# A minibinder against a bacterial ArsR-type protein

Target sequence: MDSSHAVRALSALSQETRLAVFRLLVRAGSEGLAAGRIAEALGVALPTLSFHLKELAQAGLVTSRAQSRFVIYTADYDQMSALLGFLTENCCRGIAAADPATDACCEPVGACEGTPS

Starting binder sequence: SSMEAVKVAAKLAEALAKGGGTEELLEIVRSSDLSEKLKEVLERGIKSGDPEERRKAFKALFDSMIFGS

Backbone model:
């Protein structure tokens, strides 16, 4: 996940309703929830919810699937992991040990010494 | 709060995107309204040379966003 994508994902979560939706879907796990159940749980009108689900989907934070006559929404766990990885990797690369031998630091030091890393 | 955690994460991501260093990341954390416990964990991880400590710190921030604290 590049920085532009990570910033967009976090921006999508920077809204009260969208954060609540996303957190609810994370708790629901891989089974997910239909839009009607999300709307009921959060007390949000369906048209408002549909807008927010679209925003979350465009940011890559939720996915949907057809199940019978319903559309089921789930949190995208691979994107969640990628976002966490972005924060840890770039922190490592940007603020790793100041030692020149380990400047690429959060990456294996093998490039500096060959095979062992 | 969970919203404060999201706002801090967004600021950290923006700083990292611009090539921000340790001091900028620490300033973002220190100036936030996060709990003192979470600030201490984040500052320790940001200052740490150990990738595992940094991962733990950012995971704590991420968990605050998603599960609350």
């Amino acid at each position: 996940m590049d920085s532009s994508h990570a910033v967009r994902a976090l921006s999508a979560l920077s809204q009260e309703t969208r954060l609540a939706v996303f957190r609810l879907l994370v708790r629901a796990g891989s089974e997910g929830l239909a839009a009607g159940r999300i709307a009921e749980a959060l007390g949000v009108a369906l048209p408002t919810l549909s807008f927010h689900l679209k925003e979350l989907a465009q940011a890559g934070l939720v996915t949907s699937r057809a199940q019978s006559r319903f559309v089921i929404y789930t949190a995208d766990y691979d994107q969640m992991s990628a976002l966490l990885g972005f924060l840890t990797e770039n922190c490592c690369r940007g603020i790793a040990a100041a030692d020149p031998a380990t400047d690429a630091c959060c990456e294996p030091v093998g490039a500096c010494e060959g095979t062992p890393s | 709060s969970s919203m404060e955690a999201v706002k801090v994460a967004a600021k950290l991501a923006e700083a990292l995107a611009k090539g921000g260093g340790t001091e900028e990341l620490l300033e973002i954390v220190r100036s936030s309204d996060l709990s003192e416990k979470l600030k201490e964990v984040l500052e320790r991880g940001i200052k740490s040379g150990d990738p595992e400590e940094r991962r733990k710190a950012f995971k704590a921030l991420f968990d605050s966003m998603i599960f609350g604290s």

The target was a bacterial protein containing an ArsR-type helix-turn-helix domain, and the binder was a four-helix design of 69 residues. The site was largely helical, comprising an N-terminal stretch of the target from Ser3 to Val26 and a later one from Met80 to Ile95. Binder helix 1 lay mainly against the former, while helix 4 reached both. Every structure and every effect on binding described here was computed, not measured.

Each variant was made from the working design, the best one so far, and compared with it.

## Helix 1, the adjoining loop and the end of helix 4

The first variant was V6F. Binder Val6, in helix 1, sat against target Leu13, Ser14 and Leu19. The substitution was a heavy loser for predicted binding and was discarded. No reliable placement of the binder emerged, so the phenylalanine's contacts are unknown. An aromatic ring may simply have been too large for the space beside those residues.

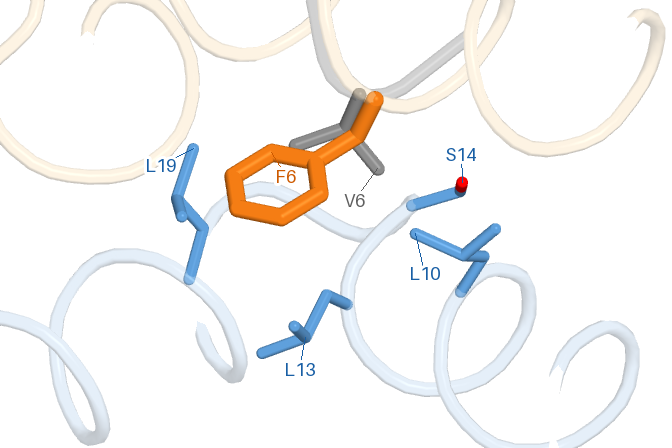
V6F is shown with target Leu10, Leu13, Ser14 and Leu19, with the old side chain gray, the new one orange and target residues blue. These views use one predicted model apiece and draw its polar contacts as dashes; only those that persist from model to model count as bonds in the text.

G20Y replaced a glycine in the loop after helix 1 that had no consistent contact with the target. It probably made no difference to modelled binding, and Gly20 stayed. The tyrosine also found no lasting partner, suggesting that this position lay outside the interface.

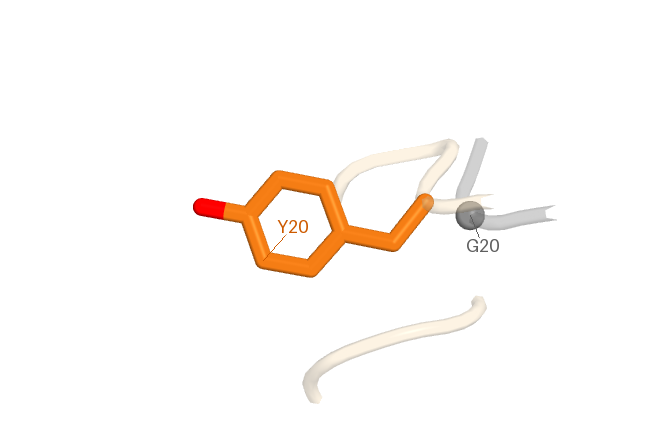
G20Y is shown with no target residue near enough to draw.

I66V shortened a side chain near the end of helix 4. Binder Ile66 rested on target Phe22 and Val26, and its backbone formed a hydrogen bond to Arg23. For predicted binding, the change was neutral, and it was not adopted. Valine kept Val26 and the hydrogen bond but lost Phe22, while binder Met65 gained a backbone hydrogen bond to Arg23. That gain may have offset the missing methyl group.

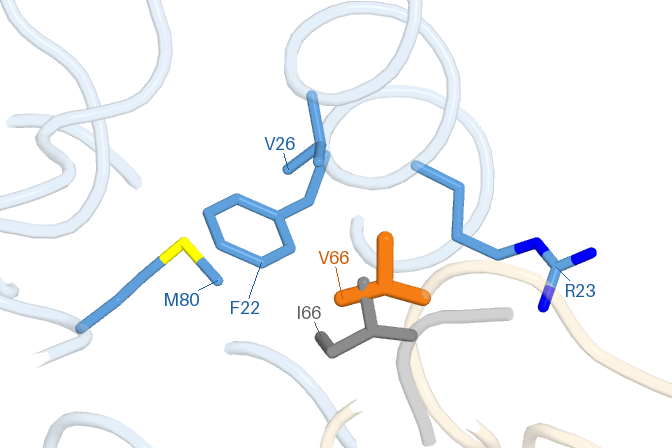
I66V is shown beside target Phe22, Arg23, Val26 and Met80.

## The face of helix 1 and its neighbours

In A13K+L25I, both original residues were at the margin of contact: binder Ala13 in helix 1 grazed target Val7, Leu10, Phe86 and Leu87, and Leu25 in helix 2 grazed Cys91. The pair was predicted to be a clear loser, far behind the working design. The binder shifted, with Lys13 against Phe86 and Ile25 just reaching Ile95. Binder Leu16 gained target Gly94 but lost Asn90, and binder Glu14 left Val7. A long, charged side chain may have fitted poorly in such hydrophobic surroundings, although neither substitution was tested alone.

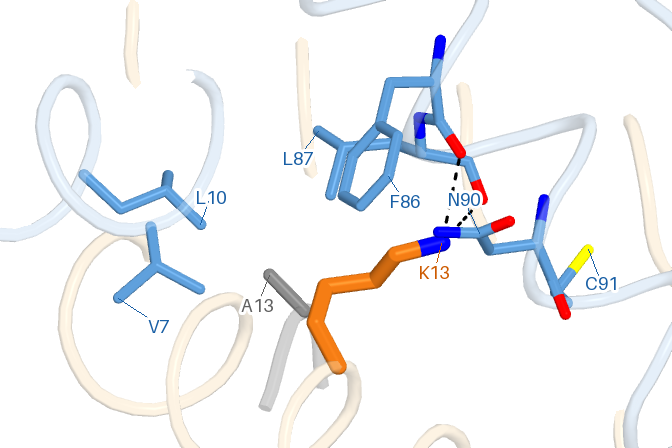
A13K is shown among target Val7, Leu10, Phe86, Leu87, Asn90 and Cys91.

M3Q altered the start of helix 1, where binder Met3 stretched across target Ser14, Gln15, Glu16 and Leu19. It probably impaired binding severely, according to the model, and was set aside. Glutamine retained only Glu16 and Leu19, and the distant binder Phe67 lost target Val26. The two side chains have similar lengths, so the likely difference was chemical: an amide is costlier to remove from water than methionine's nonpolar thioether.

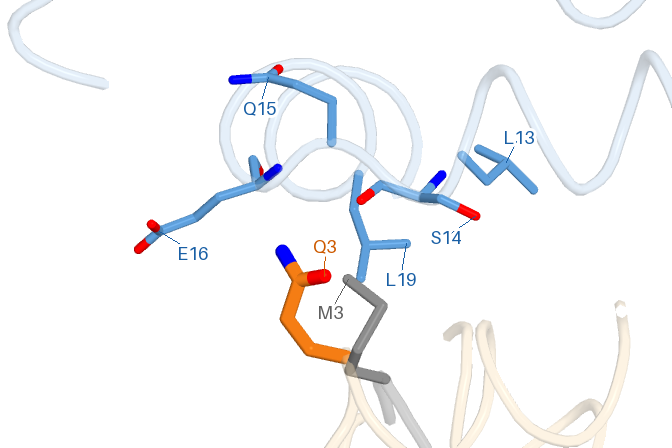
M3Q is shown against target Leu13, Ser14, Gln15, Glu16 and Leu19.

L16T+G20D changed binder Leu16, which met target Leu87, Asn90 and Cys91, together with the loop glycine that had no partner. For computed binding, the combination was neutral, and the working design stood. Threonine still reached Asn90 and Cys91 but not Leu87, and the aspartate stayed clear of the target. Leucine's full reach was apparently dispensable in this pairing.

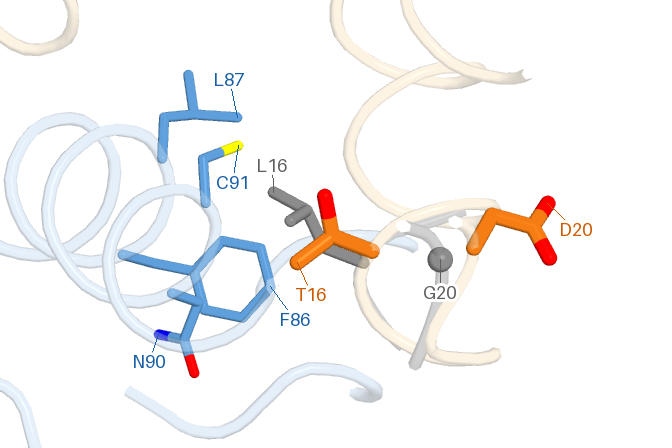
L16T+G20D is shown with target Phe86, Leu87, Asn90 and Cys91.

A17Q lengthened a residue at the end of helix 1 that had only brushed target Ser3. The prediction put it level with the working design, so alanine remained. Gln17 lay against Ser3 and formed hydrogen bonds to Ser3 and Ser4, while binder Ala13 settled against target Phe86. Hydrogen bonds at an exposed edge often just replace those made with water, which could explain why they added nothing.

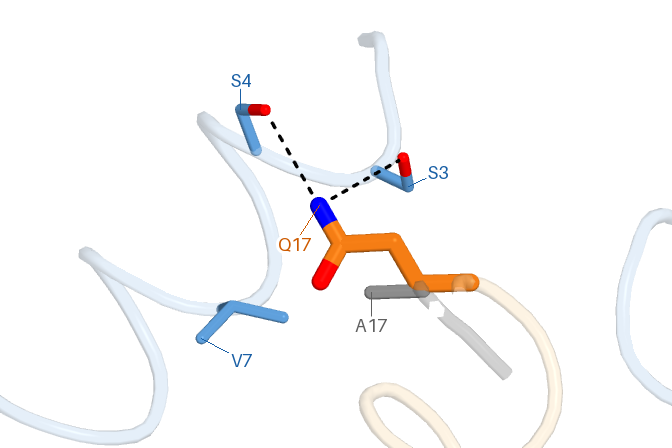
A17Q is shown near target Ser3, Ser4 and Val7.

S2F+A17E changed both ends of helix 1. Binder Ser2 had formed a hydrogen bond to target Arg23, and Ala17 had made its faint contact with Ser3. The pair probably weakened modelled binding greatly and was dropped. The complex was too uncertain for contacts to be assigned. Crowding near Arg23 by the new ring was one possibility, but the glutamate's part could not be separated.

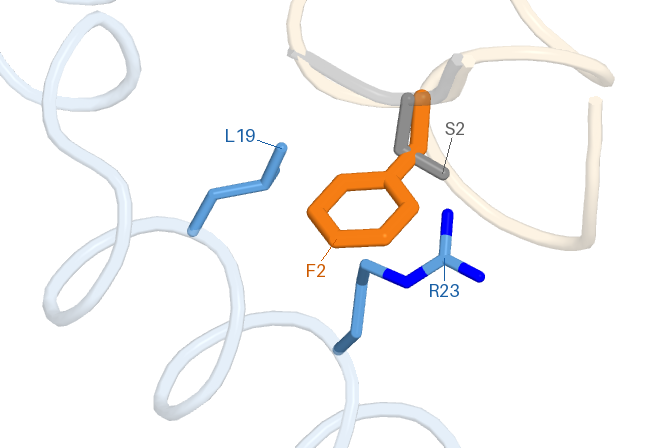
S2F is shown beside target Leu19 and Arg23.

## Helices 3 and 4 alongside helix 1

I46A trimmed an isoleucine in binder helix 3 that had no persistent contact with the target. For predicted binding, it was strongly detrimental, and Ile46 was kept. The model no longer settled on a bound arrangement. Direct contacts did not explain this; the isoleucine may have supported the helical bundle that held the binding residues in place.

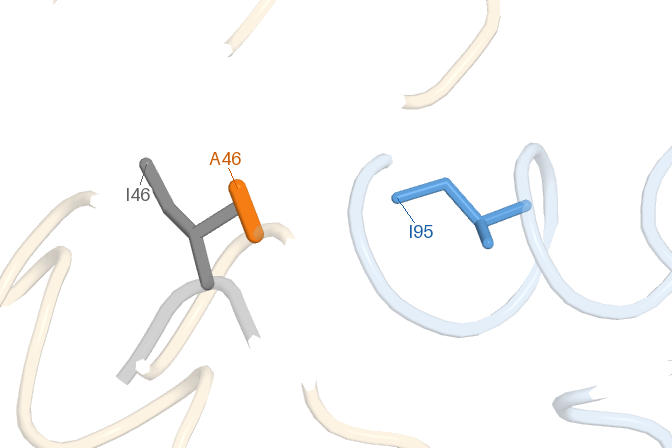
I46A is shown with target Ile95.

A17V+R55H combined another change beside target Ser3, which Ala17 skimmed, with replacement of binder Arg55, which lay against target Thr88 from helix 4. This variant was a loser in the prediction and was not retained. Val17 made firmer contact with Ser3, and His55 still met Thr88, so the contacts offered little explanation. Valine's weaker preference for helices or the loss of arginine's reach and charge could have been responsible.

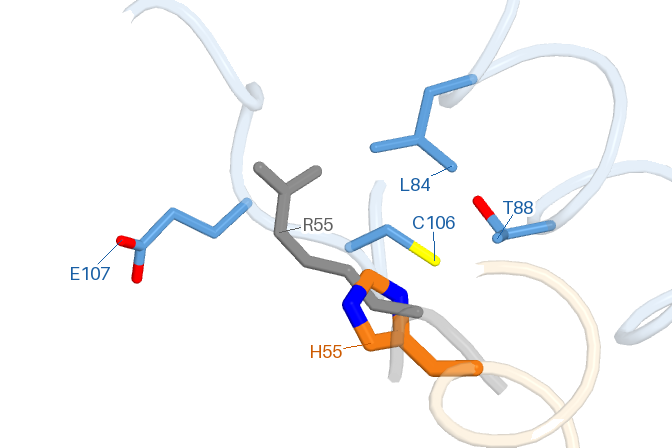
R55H is shown with target Leu84, Thr88, Cys106 and Glu107.

A10D+F67D introduced aspartates in helices 1 and 4. Binder Ala10 had lightly touched target Leu10, and Phe67 had covered Val26. Together the substitutions probably impaired computed binding, and neither was carried forward. Asp10 pressed against Leu10 and formed a hydrogen bond to Ser11; Asp67 lost Val26 and made a backbone hydrogen bond to Arg23. The new bonds seemingly did not repay the cost of charge beside hydrophobic residues, though either position could have dominated.

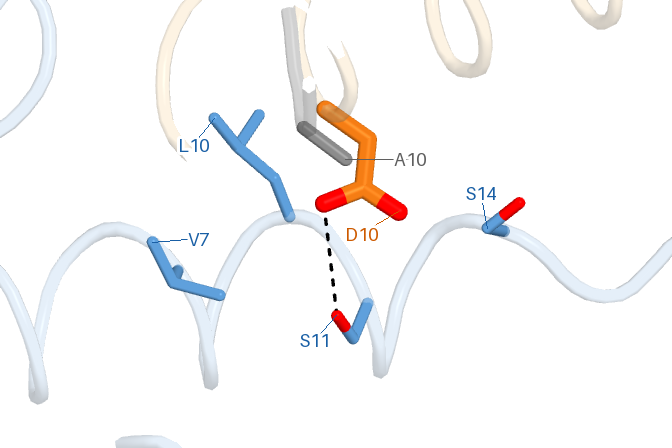
A10D is shown facing target Val7, Leu10, Ser11 and Ser14.

E14M exchanged an acidic residue in helix 1, in contact with target Val7, for a hydrophobic one. For modelled binding, it was highly detrimental, and glutamate stayed. Methionine touched the same valine, so the contacts left the result unexplained. Glutamate's charge may have mattered to the binder's own helix.

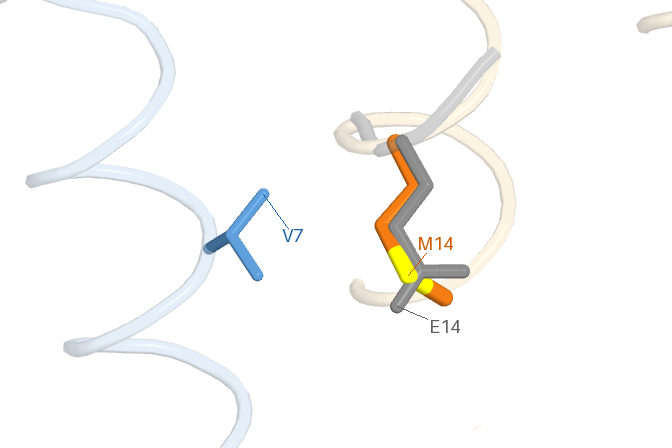
E14M is shown next to target Val7.

A17L+F62Y enlarged the alanine bordering target Ser3 and added a hydroxyl to binder Phe62, whose ring met target Met80 and Leu83. The pair lost by a wide predicted margin and was rejected. Leu17 rested on Ser3. Tyr62 formed a hydrogen bond to the backbone of Met80 and contacted Leu83, Leu84 and Leu87. Binder Ala13 gained target Phe86, while Ala9 lost Leu10. Accommodating a hydroxyl in this nonpolar patch may have disturbed the fit, but a contribution from Leu17 could not be excluded.

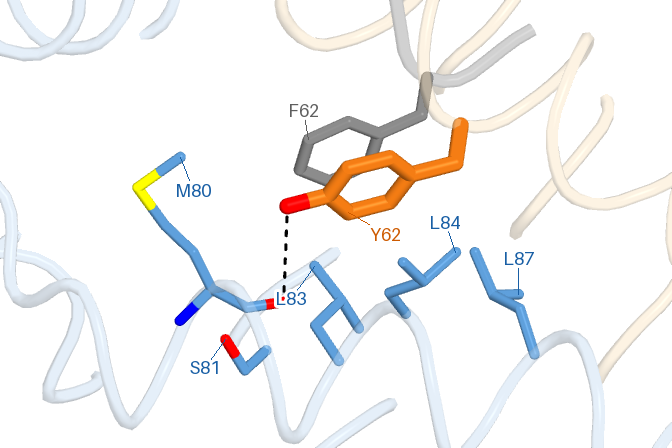
F62Y is shown among target Met80, Ser81, Leu83, Leu84 and Leu87.

## The loops and the starts of helices 4 and 1

G49K+S69Q changed the loop before helix 4 and the binder's C-terminal residue, neither of which had regularly touched the target. The pair probably improved binding, as modelled, and became the working design. Lys49 reached target Ile95, whereas Gln69 remained free. Binder Phe62 gained target Leu87, although Met65 lost Leu10 and Phe67 lost Val26. Lysine's aliphatic stem may have extended the hydrophobic interface, but no variant separated the two substitutions.

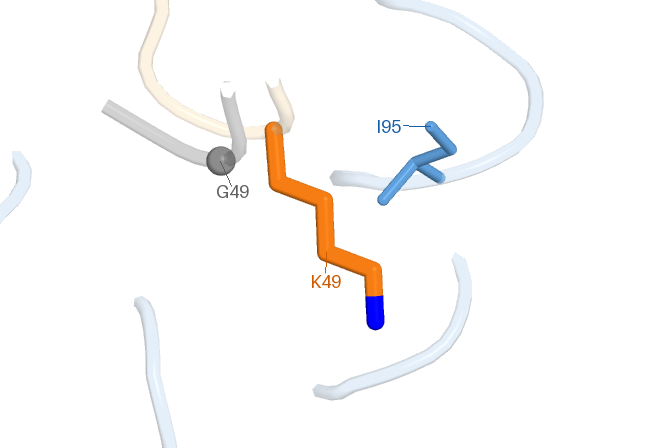
G49K is shown beside target Ile95.

P51R was made on this new background, at the start of helix 4, where binder Pro51 had only grazed target Thr88. For predicted binding, it was beneficial, and it joined the working design. Arg51 lay along target Glu89 and formed a salt bridge with it. A long, positive side chain suited this acidic neighbour, which probably accounted for the gain.

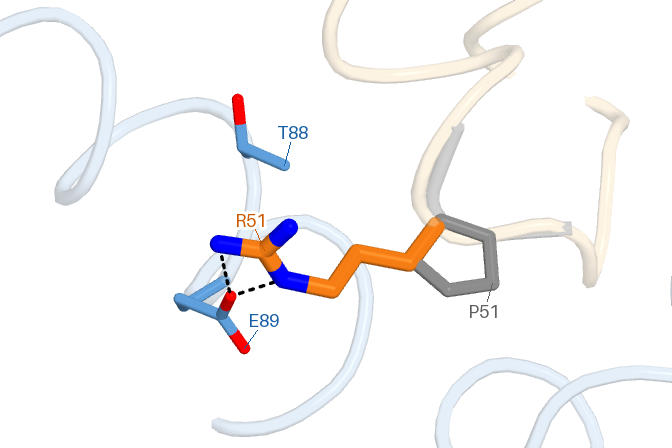
P51R is shown with target Thr88 and Glu89, with the old binder superimposed on the new pose.

V6A shortened the binder valine that sat against target Leu13, Ser14 and Leu19. It was a predicted winner and was kept. Ala6 gave up that packing and made a backbone hydrogen bond to Ser14. Binder Thr22, Arg54 and Phe62 gained contacts with target Ile95, Cys106 and Leu10, respectively, while binder Ser2 lost its hydrogen bond to Arg23. Taken with V6F, this suggested a tight space in which a smaller, helix-favoring residue let the whole binder seat better.

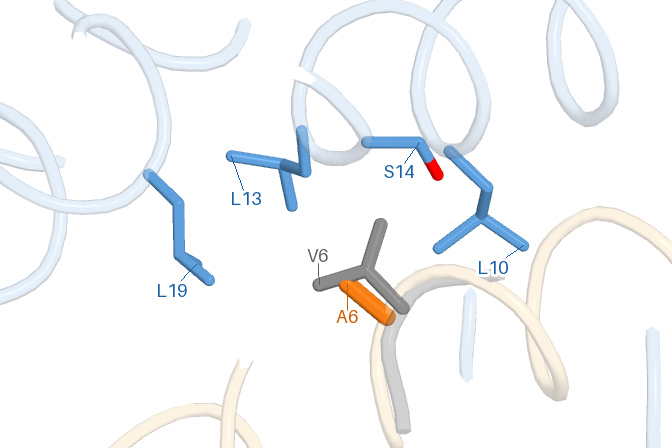
V6A is shown with target Leu10, Leu13, Ser14 and Leu19.

## The assembled interface

The best design carried V6A+G49K+P51R+S69Q. Its predicted binding was far better than that of the starting design, and its interface was modelled with confidence.

Final binder sequence: SSMEAAKVAAKLAEALAKGGGTEELLEIVRSSDLSEKLKEVLERGIKSKDREERRKAFKALFDSMIFGQ

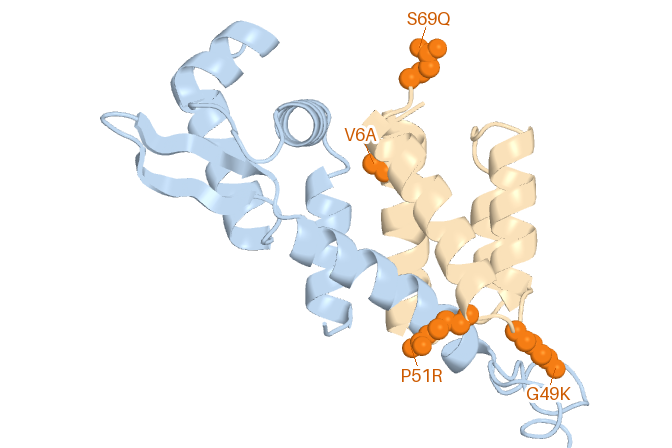
The final complex is shown with the target pale blue, the binder pale orange and the side chains that differ from the start as orange spheres.

The predictions favored a largely hydrophobic interface carried by binder helices 1 and 4. In helix 1, they favored nonpolar Met3 across target Ser14 to Leu19, a small residue at position 6, and glutamate over methionine at position 14. Alanines remained at positions 10 and 13, facing target Leu10 and Val7. In helix 4, aromatic Phe58 covered target Leu87, Thr88 and Cys91, and Phe62 met Leu10, Met80, Leu83, Leu84 and Leu87. Position 66 accepted isoleucine or valine beside target Val26, with the nearby binder backbone bonding to Arg23.

At the periphery, the predictions favored Arg51 opposite target Glu89 and bulky Ile46, which touched Cys91 in the final model. Lys49 and Gln69 were supported only as a pair, and neither kept a steady contact in that model. Position 20 tolerated quite different side chains.

The predictions argued against bulk at binder position 6, a polar amide at position 3 and truncation at position 46. Less certainly, because the substitutions came in pairs, they disfavored charge at positions 10, 13 and 67, a ring at position 2, histidine at position 55 and a hydroxyl at position 62. Added hydrogen bonds alone were a poor guide to what this target was predicted to prefer.